Researcher: The target is sensory transduction protein regX3 from Bordetella pertussis, possibly a single domain of it: MPPKEFELAQLFFRNVGRLISRDVLAESVWNREIPATSRTLDTHLSNIRQKLQLRPQNGVRLSSSYALGYRLELVSDPQPQGDDAKDD

The starting design is a 78-residue minibinder: MSPEEAMRAGIREVIEAGARFSSISQAEEIREELEELLRRYERLRREAAGDPRLSSSLRKVITNIRALIRFVEEAAAQ

Predicted structure:
């Protein structure tokens, strides 16, 4: 696993429930800015979501907002149908 | 304890264990903690065999523990 994914996962674990902007993620992990058009961060977060099984049916979700950033949150009610999580 | 409370508490414990690994040098310690947590939740799930909702919630916690153990092992192999 790339070292960046390890550091990203830890950052989210320490900030459950908090929205973390793309700029903060880039500065915290890479110590620099990442171009807004870069897919690198999105690819790493997709990998983390899949590897750690961060899906609502497992009680946790890594959600994204293009303009705002990302948030790891606990899901208090695992719904048996309807909003089944994003498939990995 | 309700299934929802069990799931939230268990997921919180998994996240807190993961938050302790600030560098890969701690991978063995974190893995050992996660394996202890796994054994505890496996016992709880067995004790909940007569309660399908609680057992299902505990199995989901176990899934998250196993995923994190694998995550730590893969990171340590780098």
């Amino acid at each position: 696993m790339p070292p960046k994914e390890f550091e990203l996962a830890q950052l989210f674990f320490r900030n459950v429930g908090r929205l973390i902007s793309r700029d903060v993620l880039a500065e915290s992990v890479w110590n620099r800015e990442i171009p807004a058009t870069s897919r690198t961060l999105d690819t790493h977060l997709s990998n983390i979501r899949q590897k750690l099984q961060l899906r609502p049916q497992n009680g946790v979700r890594l959600s994204s907002s293009y303009a705002l950033g990302y948030r790891l949150e606990l899901v208090s009610d695992p719904q048996p149908q309807g909003d089944d999580a994003k498939d990995d | 304890m309700s299934p929802e409370e069990a799931m939230r508490a268990g997921i919180r414990e998994v996240i807190e264990a993961g938050a302790r690994f600030s560098s890969i040098s701690q991978a063995e310690e974190i893995r050992e903690e996660l394996e202890e947590l796994l054994r505890r939740y496996e016992r709880l799930r067995r004790e909940a065999a007569g309660d399908p909702r609680l057992s299902s919630s505990l199995r989901k916690v176990i899934t998250n523990i196993r995923a994190l153990i694998r995550f730590v092992e893969e990171a340590a192999a780098q």

Where do they meet?

Modeller: The binder's first and third helices, and the loop after the first, cover a helical face of the target. That face offers nonpolar F6, A9, F13 and L52, bordered by polar E5, Q10, R14 and K51, with the N58 loop and L74 strand nearby. Every structure and binding effect here is computed, and however plausible, none is measured.

Researcher: Does R to K at position 20 of the binder raise, lower or preserve binding?

Modeller: It is predicted to preserve it. R20, in the first helix, only grazes target R14, and lysine keeps the charge without a lasting contact. Elsewhere, binder M7 and I11 pick up target N58 and V60, while binder N64 loses its hydrogen bond to the N58 backbone. The starting sequence remains the working design.

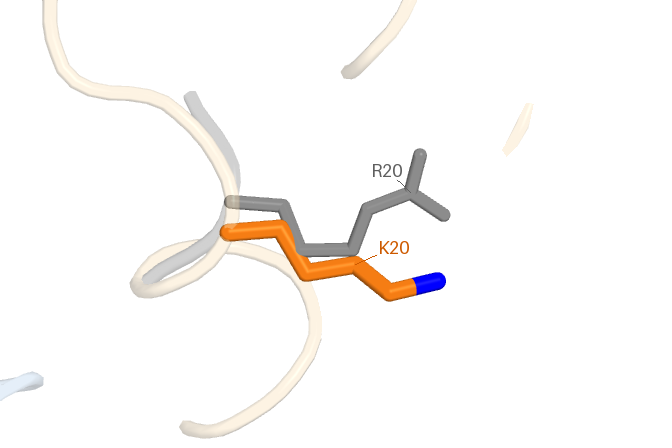
R to K at position 20, with no target residue near enough to draw; close-ups show old side chains in gray, new ones in orange and target residues in blue. Dashes in these pictures mark polar contacts in a single prediction; the text goes by what most predictions agree on, which may be fewer bonds.

Researcher: Does S to L at position 23 make the binder stick better?

Modeller: No, predicted binding is far worse. This loop serine just brushes target F6, and with leucine the binder cannot be placed reliably. The loop may need a small or polar residue here, though the contacts don't establish that.

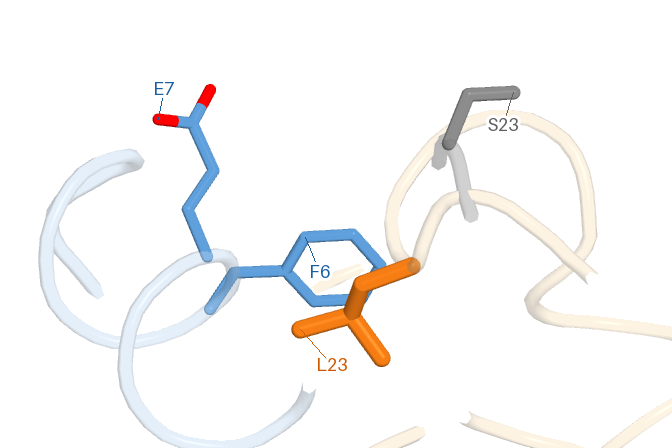
S to L at position 23, overlaid on the earlier pose, with target F6 and E7.

Researcher: How would binding shift with F to Q at position 71?

Modeller: It would likely weaken sharply. F71, in the third helix, nestles among target E5, F6, A9, K51 and L52. Glutamine leaves no dependable binding arrangement, probably because a polar amide is a poor substitute for a ring in this largely nonpolar recess.

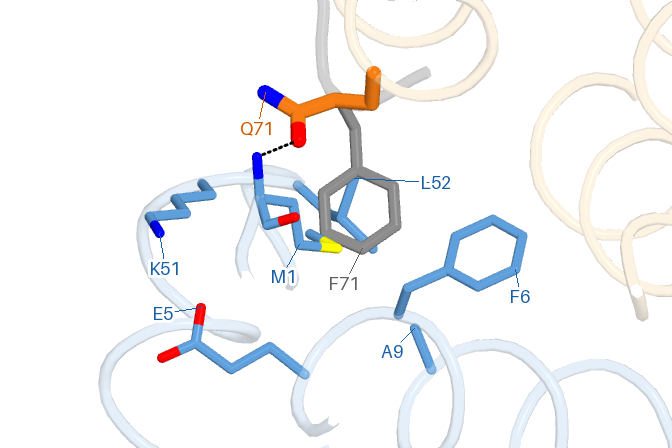
F to Q at position 71, with target M1, E5, F6, A9, K51 and L52.

Researcher: The next trial pairs A to P at position 19 with F to Y at position 71. Is binding raised, lowered or preserved?

Modeller: The prediction lowers it greatly, with no trustworthy placement. Binder A19 normally lies against target F13 and R14, its backbone hydrogen-bonding to R14. Proline could distort that helix end, while tyrosine brings a hydroxyl into the recess F71 occupies. Either or both could be responsible.

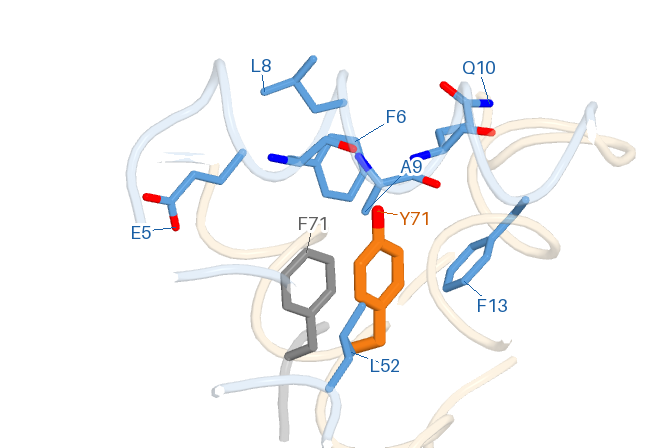
F to Y at position 71, overlaid on the earlier pose, with target E5, F6, L8, A9, Q10, F13 and L52.

Researcher: Does F to L at position 71 improve binding?

Modeller: No, it is predicted to worsen it. Leucine only skims target E5, F6 and K51 and misses A9 and L52, and binder A67 also loses L52. Being nonpolar seems insufficient without the ring's reach and flat shape.

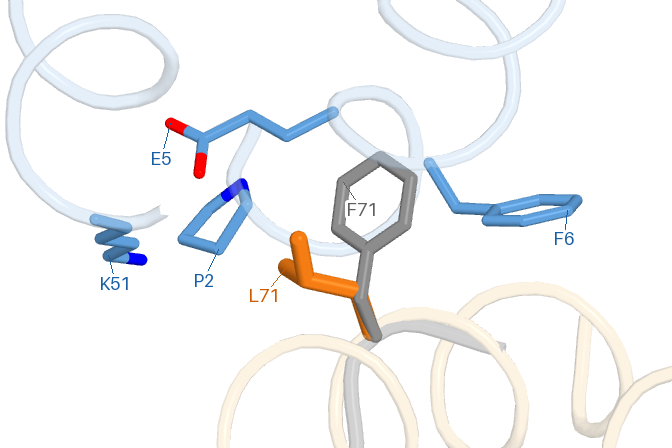
F to L at position 71, with the old binder overlaid on the new pose, beside target P2, E5, F6 and K51.

Researcher: What would G to I at position 18 do?

Modeller: It would likely weaken binding. G18, in the first helix, makes only glancing contact with target F13, and the isoleucine variant has no reliable docked position. The side chain may be too large for the available space.

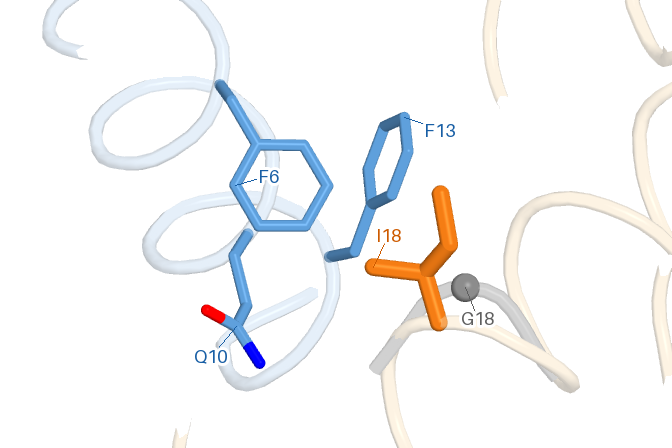
G to I at position 18, with target F6, Q10 and F13.

Researcher: Does I to L at position 24 raise, lower or preserve binding?

Modeller: It preserves it in the prediction. Both isomers rest against target F6 from the binder's loop, and leucine also reaches target P2 without a clear benefit. Either nonpolar shape seems to serve, and the working design keeps isoleucine.

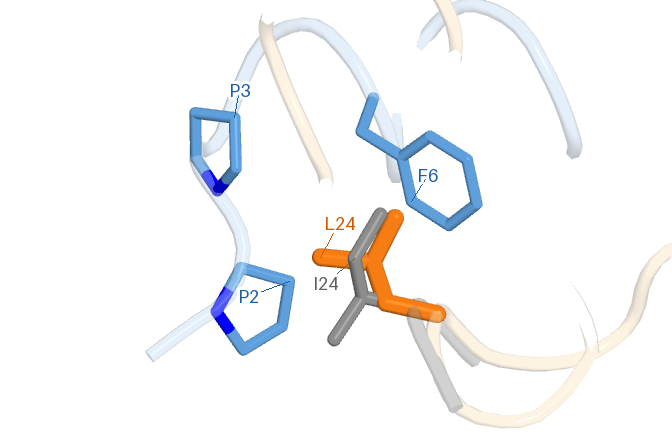
I to L at position 24, with target P2, P3 and F6.

Researcher: Does G to V at position 18 make the binder stick better?

Modeller: Yes, predicted binding improves. Where glycine hardly met target F13, valine fits against both F6 and F13, and its backbone hydrogen-bonds to target Q10. It plausibly fills a gap that isoleucine, one carbon larger, overfills. Binder E4, M7 and R12 gain target P78, N58 and L74, respectively, while binder I15 loses V16, F21 loses F6, and N64 loses its bond to N58. V18 joins the working design.

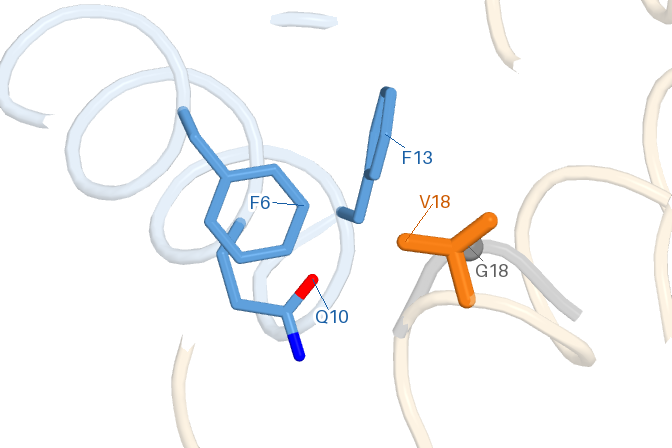
G to V at position 18, with target F6, Q10 and F13.

Researcher: How would binding shift with E to Y at position 74?

Modeller: It would probably weaken a great deal. This third-helix glutamate lightly touches target K51, whereas tyrosine leans on target P3. Binder E4 and R12 lose P78 and L74, and binder K60 loses a hydrogen bond to the target's Q57 backbone. A negative charge near K51 may matter more than its light contact suggests.

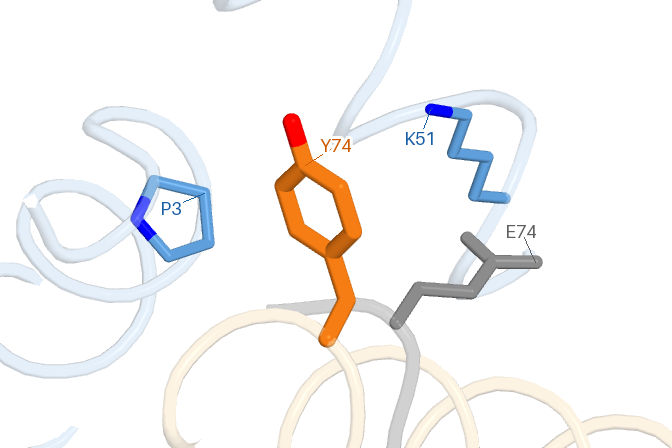
E to Y at position 74, with target P3 and K51.

Researcher: Does F to M at position 21 raise, lower or preserve binding?

Modeller: It is predicted to lower it greatly. Methionine keeps this loop residue's backbone hydrogen bonds to target Q10 and R14 and even adds contact with F6. Other contacts come and go, including the loss of binder I30 against F6, but they don't readily explain so large a drop. Perhaps the ring braces the binder's own loop.

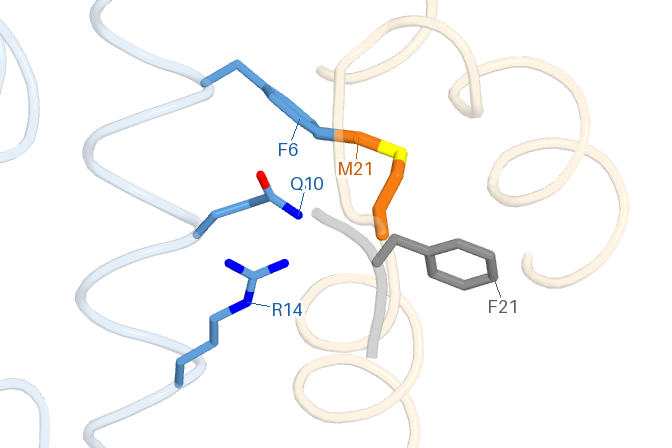
F to M at position 21, with target F6, Q10 and R14.

Researcher: Does L to F at position 68 improve binding?

Modeller: Yes, in the prediction it does. Both residues reach from the third helix to target F13 and L52, but a broader aromatic surface probably covers them better. Binder R8 gains a hydrogen bond to the target's S76 backbone, and binder I11 and A75 meet target G59 and F6, although the K60 bond to Q57 goes. The working design now carries V18 and F68.

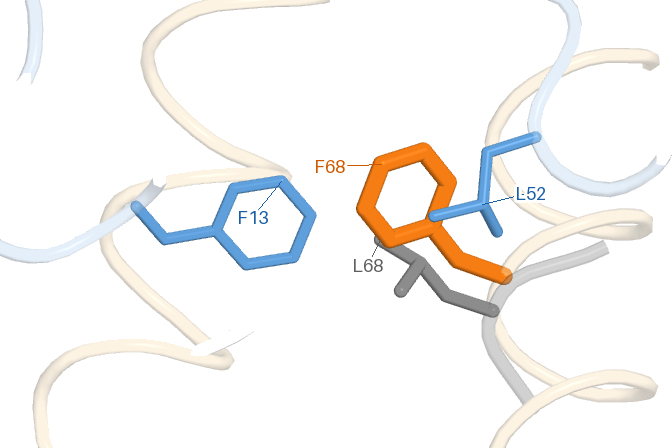
L to F at position 68, with target F13 and L52.

Researcher: What would M to E at position 7 do?

Modeller: It would likely weaken binding. Methionine in the first helix lies against target N58 and P78, while glutamate only brushes Q57 and N58. A shorter, charged side chain presumably suits the proline's nonpolar ring less well, and added contact between binder A19 and target R14 doesn't compensate.

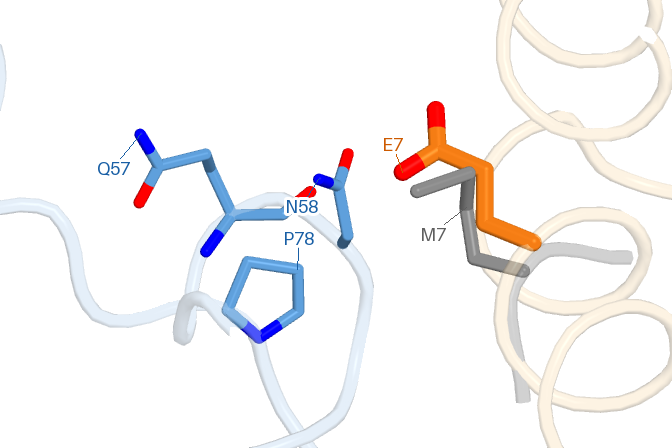
M to E at position 7, with target Q57, N58 and P78.

Researcher: Do S to L at position 22 and F to M at position 71 together raise, lower or preserve binding?

Modeller: They are predicted to lower it. In the loop, leucine grazes target Q10 and R14 just as serine does. M71 retains target E5, F6 and L52 but loses A9 and K51. The binder settles differently, its first helix gaining contact with N58 and Q10 while losing P78 and G59. Losing the ring is a plausible cause, but this trial doesn't separate the replacements.

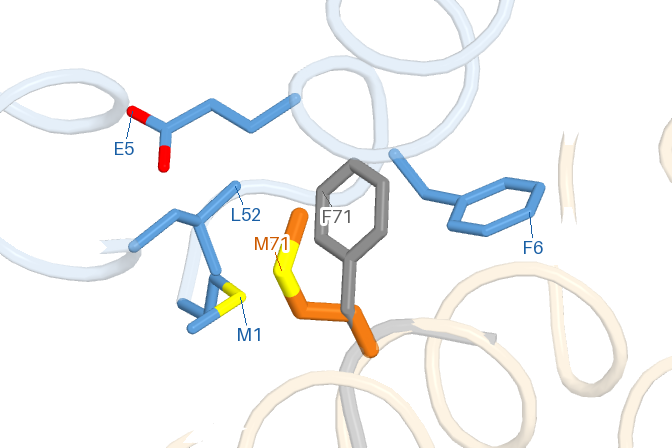
F to M at position 71, with the old binder overlaid on the new pose, beside target M1, E5, F6 and L52.

Researcher: Does A to T at position 19 make the binder stick better?

Modeller: No, predicted binding is worse. Threonine touches target F13 and R14, but alanine's backbone hydrogen bond to R14 disappears. A branched side chain may disturb the helix geometry that bond needs.

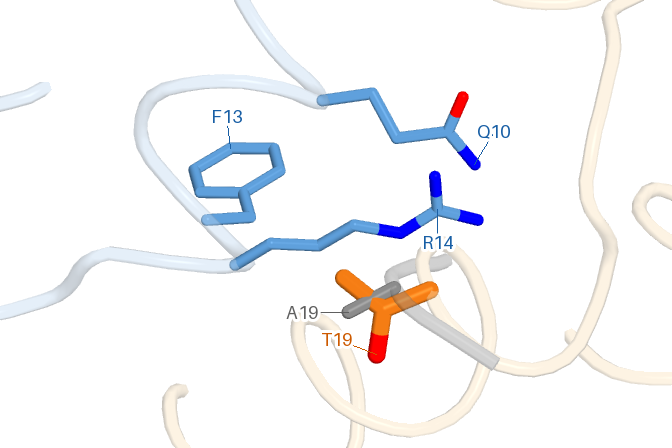
A to T at position 19, with target Q10, F13 and R14.

Researcher: How would binding shift with F to E at position 68?

Modeller: It would likely weaken severely. Glutamate scarcely reaches target F13 and L52, which the ring covered, and a charge is probably costly beside these nonpolar residues. Binder N64 also loses a hydrogen bond to the L52 backbone, and binder M7 and I11 lose target P78 and G59.

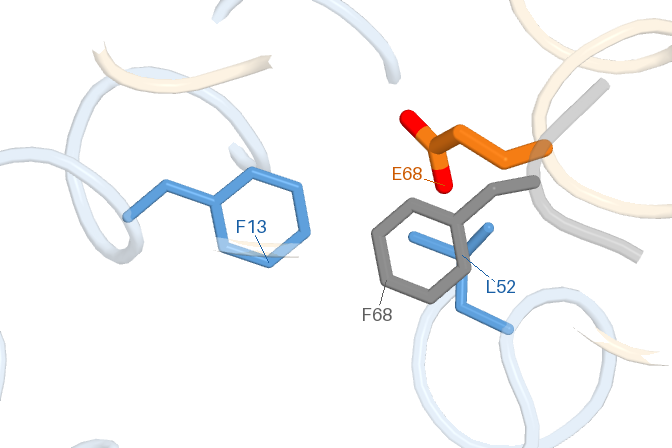
F to E at position 68, with target F13 and L52.

Researcher: Do S to L at position 23 and I to K at position 30 raise, lower or preserve binding?

Modeller: They are predicted to lower it drastically, leaving no credible docked arrangement. Binder S23 sits lightly beside target F6 and Q10, and I30, in the second helix, rests against F6. Lysine seems ill suited to that ring, but L23 alone was already very damaging in the starting design, so the lysine's share is unknown.

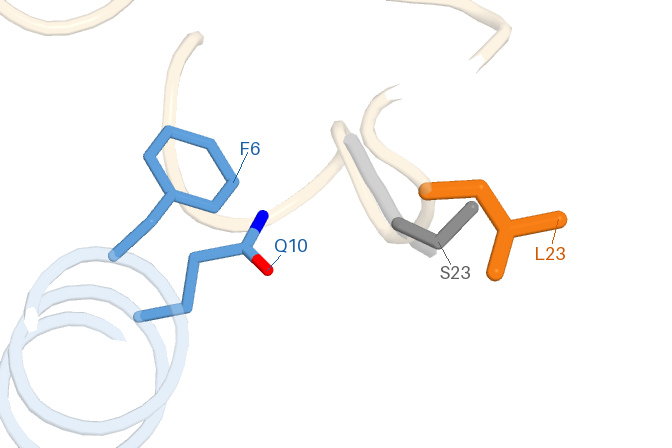
S to L at position 23, with target F6 and Q10.

Researcher: Does F to Y at position 71 with A to Y at position 75 improve binding?

Modeller: No, predicted binding is far worse. Y71 meets target M1 and F6, giving up E5, A9, K51 and L52. Position 75, also in the third helix, leaves F6 for target P3 and E7, hydrogen-bonding to E7. The binder is displaced, and its R8 loses the bond to target S76. The added bulk may prevent close seating, though neither tyrosine is tested alone.

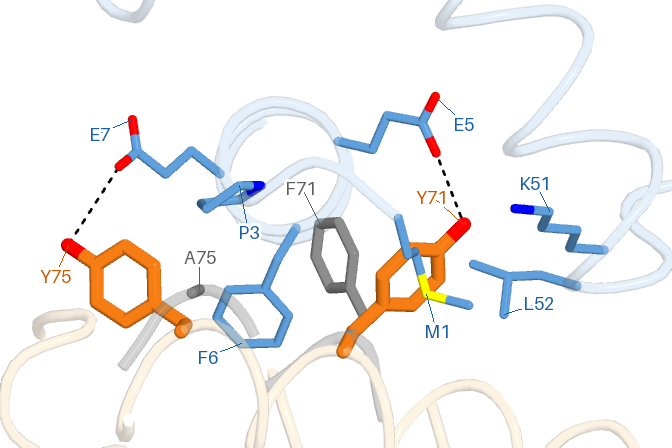
F to Y at position 71 and A to Y at position 75, with the old binder overlaid on the new pose, beside target M1, P3, E5, F6, E7, K51 and L52.

Researcher: How would binding shift with S to E at position 22 and E to R at position 28?

Modeller: It would probably strengthen. E22, like serine, only grazes target Q10 and R14, and position 28 in the second helix has no persistent target contact before or after. The contacts don't explain the gain. Attraction between E22 and R14 is conceivable, but neither replacement can be credited alone. Both enter the working design.

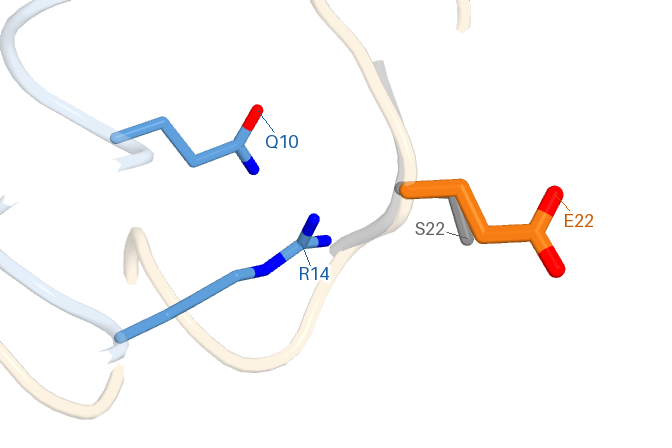
S to E at position 22, with target Q10 and R14.

Researcher: Which design comes out best overall?

Modeller: The one carrying V18, E22, R28 and F68. It is predicted to bind far better than the start, with a confidently modelled interface: MSPEEAMRAGIREVIEAVARFESISQAREIREELEELLRRYERLRREAAGDPRLSSSLRKVITNIRAFIRFVEEAAAQ

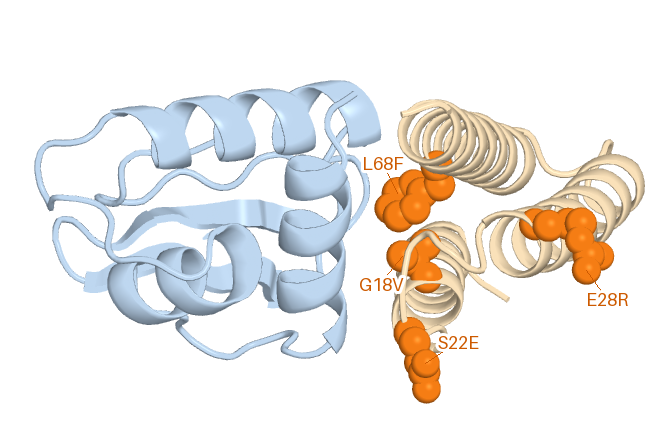
The whole final complex, with the target in pale blue, the binder in pale orange and side chains that differ from the start as orange spheres.

Researcher: What does this target want from a binder?

Modeller: The predictions favor closely fitted nonpolar cover for target F6, A9, F13 and L52. On the binder, that means phenylalanine at 71 and 68, valine at 18, and isoleucine or leucine at 24, with I30 and A75 also flanking F6. Along the polar edge, they favor alanine at 19 and phenylalanine at 21, whose backbones hydrogen-bond to target R14 and, for F21, also Q10. They also favor keeping binder M7 against target P78, along with S23 and E74, and adding E22 and R28 as a pair.

They disfavor a negative charge at binder position 7 or 68, glutamine or leucine at 71, methionine at 21, and the extra bulk of isoleucine at 18, threonine at 19, leucine at 23 or tyrosine at 74. Side chains that fit the available space and preserve the backbone hydrogen bonds appear to count for more than simply touching more of the target.